Biochemist: The target is an HMA domain-containing protein from Bacteroidota.

Target sequence: MKNYLLCFLLFSLISCNSTYDKNAKGLNNLLQNFNTSIPSEDHLYIIIPTFSCLGCVQKALIRLNDLLTETDKPNITIVYQKIDIDLSPFTHKATLYCDSDYSIDRLPFSVANLTFIKTKKGKINEIQSVNIENIDQVVSPGIIFEIRKSD

Starting minibinder sequence: EEDDEEEERKKEELEMLIEEFKDLAKKIEEVLERIKELKEEKKKIEEGGDPNDPETEKKIKELEEEIRITRRRMKRGSKRMAEILEQILERLQ

Backbone model:
Amino acid sequence: MKNYLLCFLLFSLISCNSTYDKNAKGLNNLLQNFNTSIPSEDHLYIIIPTFSCLGCVQKALIRLNDLLTETDKPNITIVYQKIDIDLSPFTHKATLYCDSDYSIDRLPFSVANLTFIKTKKGKINEIQSVNIENIDQVVSPGIIFEIRKSD
Amino acid sequence: EEDDEEEERKKEELEMLIEEFKDLAKKIEEVLERIKELKEEKKKIEEGGDPNDPETEKKIKELEEEIRITRRRMKRGSKRMAEILEQILERLQ
Repeated sequence: MKNYLLCFLLFSLISCNSTYDKNAKGLNNLLQNFNTSIPSEDHLYIIIPTFSCLGCVQKALIRLNDLLTETDKPNITIVYQKIDIDLSPFTHKATLYCDSDYSIDRLPFSVANLTFIKTKKGKINEIQSVNIENIDQVVSPGIIFEIRKSD
Repeated sequence: EEDDEEEERKKEELEMLIEEFKDLAKKIEEVLERIKELKEEKKKIEEGGDPNDPETEKKIKELEEEIRITRRRMKRGSKRMAEILEQILERLQ
């Protein structure tokens, strides 16, 4: 009678897979508030919670805007909470979602500051907090090359 | 000349961190006041609501969830504030 040992092993395997899928499921739950989901194409999500550094956000957005042209249709979505930042330069360069219901704070991973989330094939490939020390490295020409290749 | 440029960069970074610290302190204060408001609203419904009305229990549960989420926001803001303070102190060495 070894059914319990086998069940325990199966639960362990399911738990490991569930851990990796948990973050993508959480992001999809957030995106459902906006009637969308993580696409199969490579995508960049820029998450701007209320407690983000204003200077860091401004610098990152200015640098990103300088890397984009109006003819570029990059796969970028910006999800922002109440913050004193002008997002109007991005109305035609990114999809903008206002998180008025604080769904960012329900995510299963920590988003306390400006965060870049890269997705591939509907899964999260990278979650990267952006701060004063890494902003020039994170917001670089390579990021545009990565998301354009998804066509 | 290169020393002057690096010193100016360090000054700008420190000023940005100080302004961020001040901004976080104001935002945390707002979150604490929001928690207080939610707790008082919950208490009013608990004391004055019809205990036989299922809408009363629904409203209480909704407020409990909002309090939980708002406390999570405060904890995240406090952690961010501590991180900024550490970065400020490192730059003052």

Structural biologist: Every structure and binding outcome here is a prediction from modelled complexes, not a measurement.

Biochemist: The first step swaps the binder's glutamate 13 to aspartate, arginine 73 to tyrosine and arginine 80 to methionine. Does that favour binding?

Structural biologist: It disfavours predicted binding, so the starting design remains the parent. Position 13 is in the binder's first helix, and 73 and 80 are in its second. Neither design settles reliably on the target, so there are no contacts to explain the loss or to single out a swap.

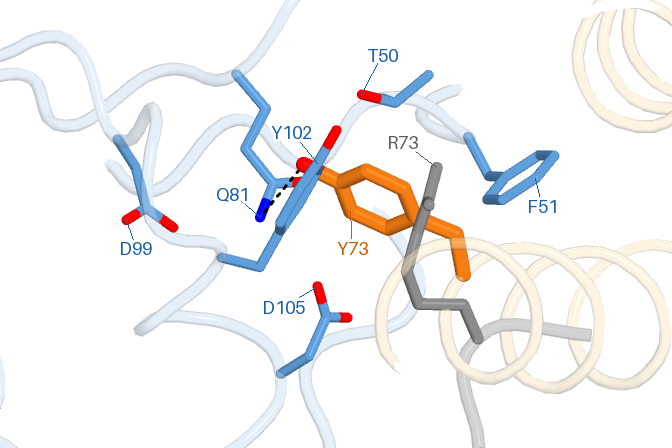
Arginine 73 to tyrosine near the target's Phe51, Tyr102 and Asp105, with the old side chain gray, the new one orange and target residues blue. Each close-up shows one of several predicted models, with close polar atoms joined by dashes; the text counts only contacts that most of the models share.

Biochemist: After threonine 70 to valine, in the second helix, does the binder attach better?

Structural biologist: Yes, it is predicted to attach better, and it becomes the parent. The complex now has a defined arrangement, yet Val70 makes no lasting contact with the target, so contacts don't explain the gain. Replacing a hydroxyl with a methyl may help the binder's own packing.

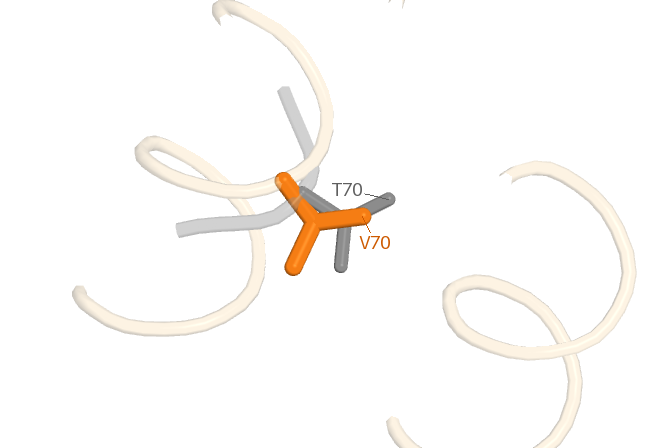
Threonine 70 to valine, with no target residue close enough to draw.

Biochemist: Would a variant with glutamate 20 to leucine, arginine 76 to leucine and arginine 80 to asparagine be preferred over the parent?

Structural biologist: No, the parent is predicted to bind far better. Its Glu20, in the first helix, rests against the target's Leu54 and hydrogen bonds to that residue's backbone, which a leucine side chain cannot do. Its Arg76 and Arg80 lie against the target's Ala112 and Cys53, respectively. The variant has no dependable placement, and any of these swaps could be responsible.

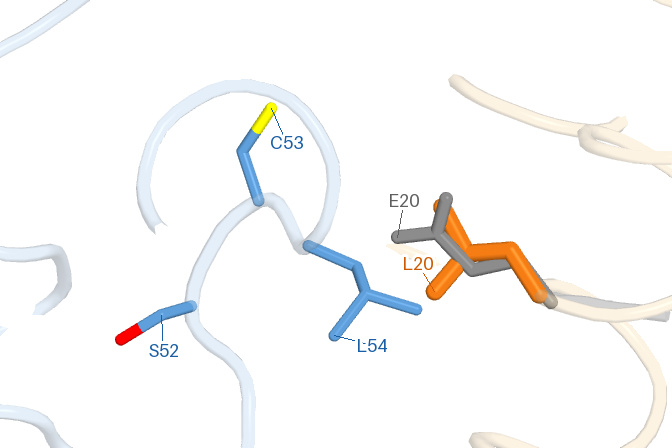
Glutamate 20 to leucine beside the target's Ser52, Cys53 and Leu54, with the variant laid onto the parent's pose.

Biochemist: Would lysine 43 to glutamate be a step backward?

Structural biologist: No, the prediction is more like standing still, and the parent stays. Neither residue engages the target from this spot in the first helix, which probably explains why reversing the charge matters so little.

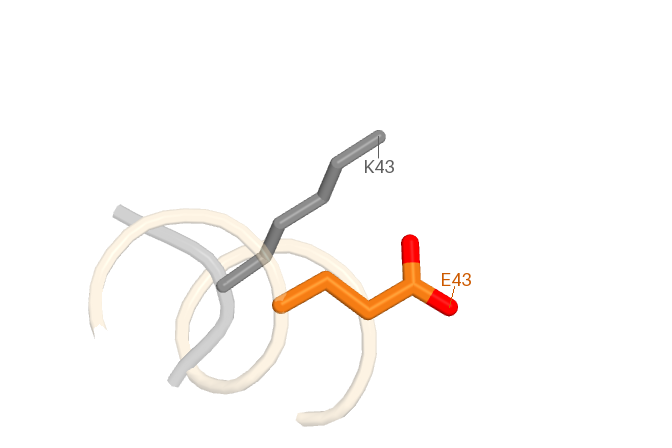
Lysine 43 to glutamate, with no target residue within drawing range.

Biochemist: Is a variant with glutamate 66 to glutamine, methionine 74 to leucine and isoleucine 84 to valine worse at binding?

Structural biologist: Yes, far worse in the prediction, and it is dropped. All three are in the second helix. The parent's Glu66 forms a salt bridge with the target's Arg106, which neutral glutamine cannot keep. Met74 and Ile84 have no regular target contact, though changing them might disturb the binder's own packing. The variant's position becomes uncertain, and the effects can't be separated.

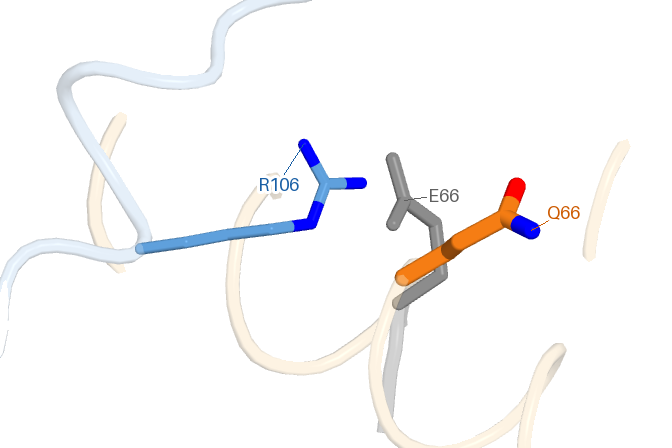
Glutamate 66 to glutamine near the target's Arg106, with the variant superimposed on the parent's pose.

Biochemist: How does methionine 16 to phenylalanine, in the first helix, affect binding?

Structural biologist: It strongly disfavours predicted binding, so the parent is kept. Met16 has no consistent target contact, and with Phe16 the binder no longer finds a clear placement. A rigid ring may fit this parent less well than a flexible chain, but the contacts don't show why.

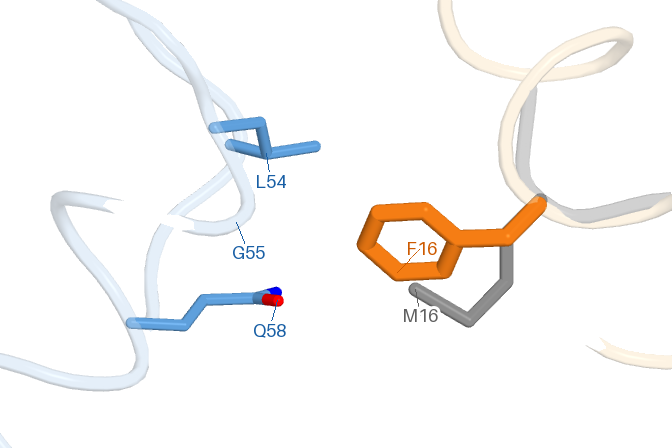
Methionine 16 to phenylalanine near the target's Leu54, Gly55 and Gln58, with the variant laid onto the parent's pose.

Biochemist: With leucine 24 to serine, glutamate 30 to aspartate and glutamate 66 to proline, does it attach better?

Structural biologist: No, it is predicted to attach less well, and the parent stands. In the first helix, Leu24 lies against the target's Phe51, whereas little serine only grazes that ring. The shorter Asp30 loses Glu30's salt bridge to the target's Lys82. Pro66 loses the bridge to Arg106 and may strain its helix.

The binder also shifts. Its Met16, Glu20 and Asp23 gain contact with the target's Ile132, Cys53 and Leu54, respectively, while its Arg73 leaves Phe51. Those gains apparently don't cover the losses.

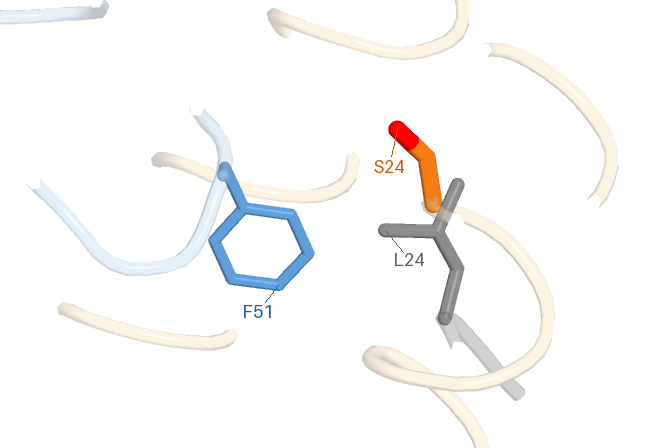
Leucine 24 to serine beside the target's Phe51.

Biochemist: Would arginine 80 to aspartate be preferred over the parent?

Structural biologist: No, the parent is expected to bind far better and is retained. Arg80 reaches the target's loop residue Cys53, while the aspartate variant has no trustworthy placement. This swap comes alone, so position 80 matters. I infer that it needs arginine's reach, its positive charge or both.

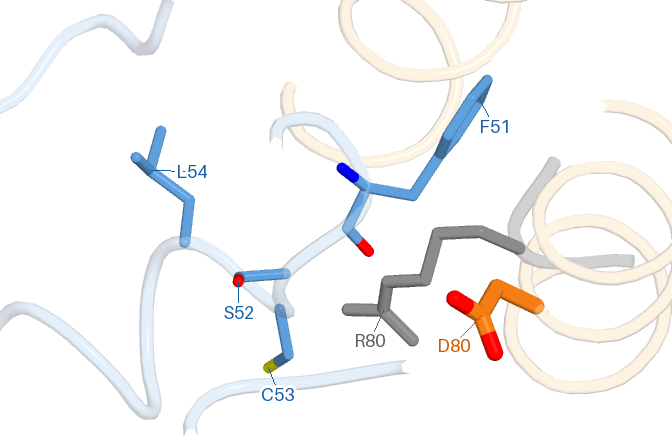
Arginine 80 to aspartate beside the target's Phe51, Ser52, Cys53 and Leu54.

Biochemist: Would arginine 73 to histidine set the binder back?

Structural biologist: No, it is a predicted step forward and gives the new parent. Arg73 lies against the target's Phe51 and Tyr102 and forms a salt bridge with its Asp105. His73 keeps the aromatic neighbours, and now nestles against Asp105 and hydrogen bonds to it. A compact, polar ring seems to suit this spot. The earlier tyrosine is larger, but it came with other swaps in a different parent, so it is no clean comparison.

Elsewhere, the binder's Val70 meets Tyr102, its Arg76 hydrogen bonds to the target's Val111 backbone, and its Lys27 trades a backbone bond with Thr50 for contact with Lys82. The binder's Val31 leaves Phe51, and its Glu66 loses the Arg106 bridge, so that bridge appears dispensable here.

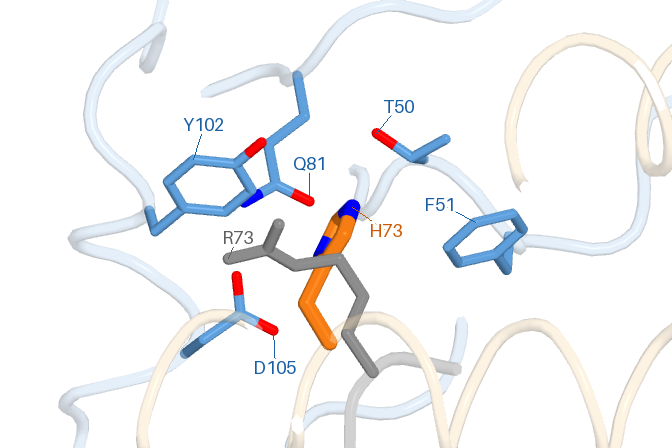
Arginine 73 to histidine among the target's Thr50, Phe51, Gln81, Tyr102 and Asp105.

Biochemist: Is a variant with methionine 16 to phenylalanine, arginine 76 to valine and glutamate 86 to glutamine worse at binding?

Structural biologist: No, it's predicted to be better, and all three swaps carry forward. Where Met16 made no lasting contact, Phe16 covers the target's Cys53, Gly55, Cys56 and Ile132, a largely nonpolar patch suited to a ring. Val76 gives up arginine's salt bridge to Asp105 and its bond to the Val111 backbone, but sits against Asp105 and Ala112. Position 86, in the second helix, stays out of contact.

The binder's Glu20 now touches Cys53, and its Lys27 hydrogen bonds to the backbone of the target's Thr50 and Ser52. Its Lys27 and Glu30 let go of Lys82, and its Ile69 leaves Asp105. Phenylalanine 16 alone fared much worse earlier, so its value probably depends on the surrounding sequence, and no single swap can take the credit.

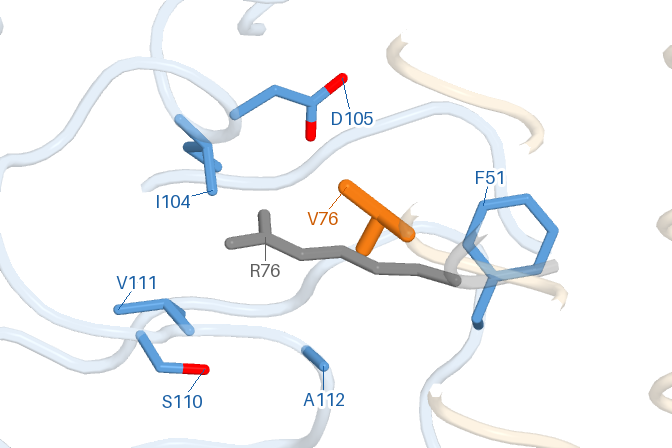
Arginine 76 to valine near the target's Phe51, Asp105, Val111 and Ala112.

Biochemist: Do glutamate 20 to alanine, leucine 24 to isoleucine and lysine 27 to leucine favour binding?

Structural biologist: They disfavour it in the prediction, so none is kept. Among these first-helix swaps, Ala20 still touches the target's Cys53 and Ile24 still touches Phe51. Leu27 also reaches Phe51, but loses lysine's contact with Thr50 and its hydrogen bonds to the Thr50 and Ser52 backbone. The binder's Val70 slips off Tyr102 too. Losing an amine that can bond to exposed loop backbone is a plausible cause, though it isn't isolated.

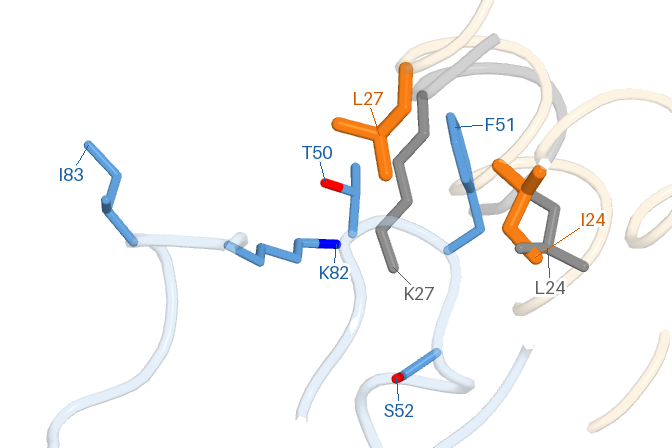
Lysine 27 to leucine and leucine 24 to isoleucine near the target's Thr50, Phe51 and Ser52.

Biochemist: After leucine 17 to tyrosine, glutamate 20 to aspartate and isoleucine 69 to asparagine, does it attach better?

Structural biologist: Yes, it is computed to attach better, and this becomes the parent. In the first helix, Tyr17 reaches the target's Ile132, which Leu17 did not engage, and Asp20 keeps the Cys53 contact. In the second, Asn69 stays against Tyr102. The binder's Arg72 gains contact with Asp105, while its Glu13 comes near the target's Glu133, a potentially repulsive pairing. Extra aromatic cover on Ile132 may help, but the gain belongs to the set.

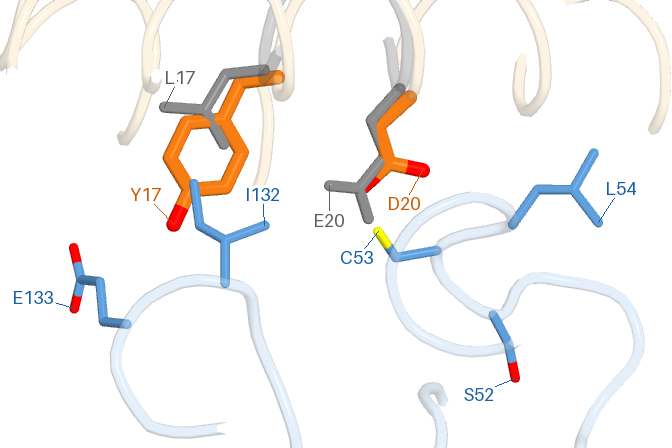
Glutamate 20 to aspartate and leucine 17 to tyrosine near the target's Cys53, Leu54, Ile132 and Glu133.

Biochemist: Would isoleucine 60 to leucine be preferred over the parent?

Structural biologist: No, neither is predicted to bind better, so the parent stays. This second-helix position has no persistent target contact with either residue, and their side chains are similar in size and chemistry.

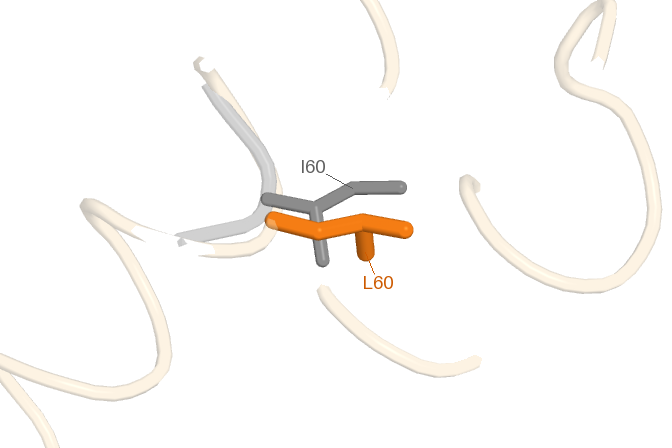
Isoleucine 60 to leucine, with no target residue near enough to show.

Biochemist: Would aspartate 23 to proline, valine 31 to threonine and arginine 80 to asparagine be a step backward?

Structural biologist: Yes, predicted binding worsens greatly, and the parent is kept. Pro23 loses aspartate's contact with the target's Leu54 and may distort the first helix. Val31, back against Phe51 in this parent, becomes a more polar threonine that hardly meets it. Arg80 spans the target's Phe51, Cys53, Ala112 and Asn113 and hydrogen bonds to Asn113, whereas Asn80 only bonds to the Phe51 backbone.

The binder's Ile28 picks up Phe51 and its Glu66 bonds to Tyr102, but its Val76 leaves Phe51 and its Lys27 loses the Ser52 bond. The result fits a need for arginine at 80, although the other swaps may contribute.

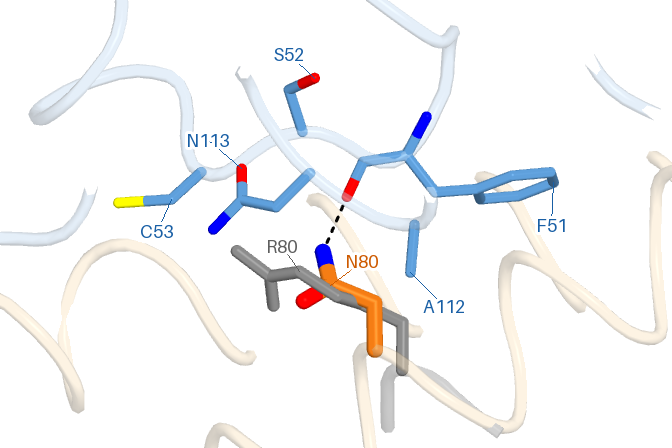
Arginine 80 to asparagine among the target's Phe51, Ser52, Cys53, Ala112 and Asn113.

Biochemist: Is the lysine 79 to glutamate variant worse at binding?

Structural biologist: No, they're comparable in the prediction, and the parent stays. Lys79, in the second helix, only brushes the target's Ser110, and Glu79 makes no sustained contact, so there is probably little to lose.

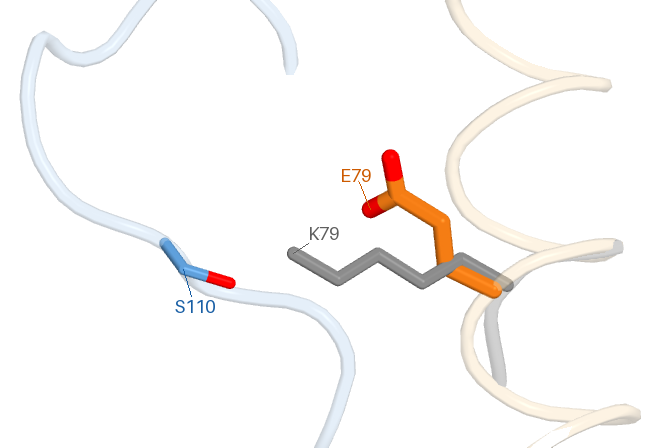
Lysine 79 to glutamate near the target's Ser110.

Biochemist: Which design comes out best overall?

Structural biologist: The current parent, which is predicted to bind far better than the start and has a confidently modelled interface. It carries Phe16, Tyr17, Asp20, Asn69, Val70, His73, Val76 and Gln86.

Final sequence: EEDDEEEERKKEELEFYIEDFKDLAKKIEEVLERIKELKEEKKKIEEGGDPNDPETEKKIKELEEEIRNVRRHMKVGSKRMAEILQQILERLQ

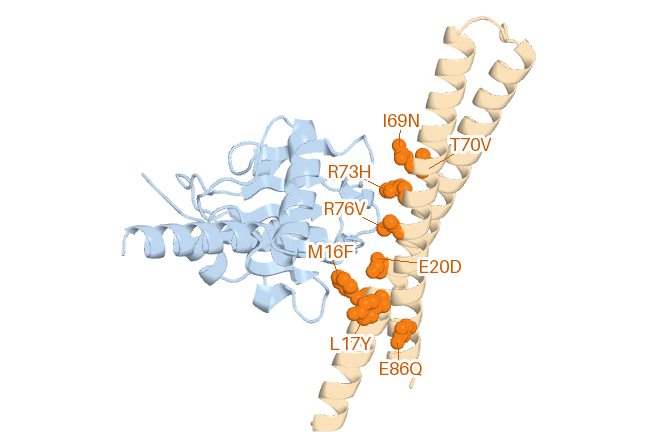
The whole final complex, with the target pale blue, the binder pale orange and side chains that differ from the start as orange spheres.

Biochemist: So what does this target want from a binder?

Structural biologist: The predictions favour surrounding the target's Phe51 with nonpolar side chains at binder positions 24, 31 and 76, together with Lys27, His73 and Arg80. The best-supported choices, each tested alone, are histidine at 73, bonding to the target's Asp105, arginine at 80, reaching across to Cys53 and Asn113, and valine at 70, which ends up against Tyr102.

With less certainty, they favour lysine at 27 for the Thr50 and Ser52 backbone, and aromatic rings at 16 and 17 over the patch around Cys53 and Ile132, though Phe16 works only in the later sequence. The binder's Asp20, Asp23, Asn69 and Arg72 add contacts, and its Arg91 forms a salt bridge with the target's Glu133.

They argue against replacing Arg80, especially with something short, and, from grouped swaps only, against prolines in the contacting helices, small polar residues at 24 or 31, and losing the amine at 27. The swaps tried at 43, 60 and 79 make little predicted difference.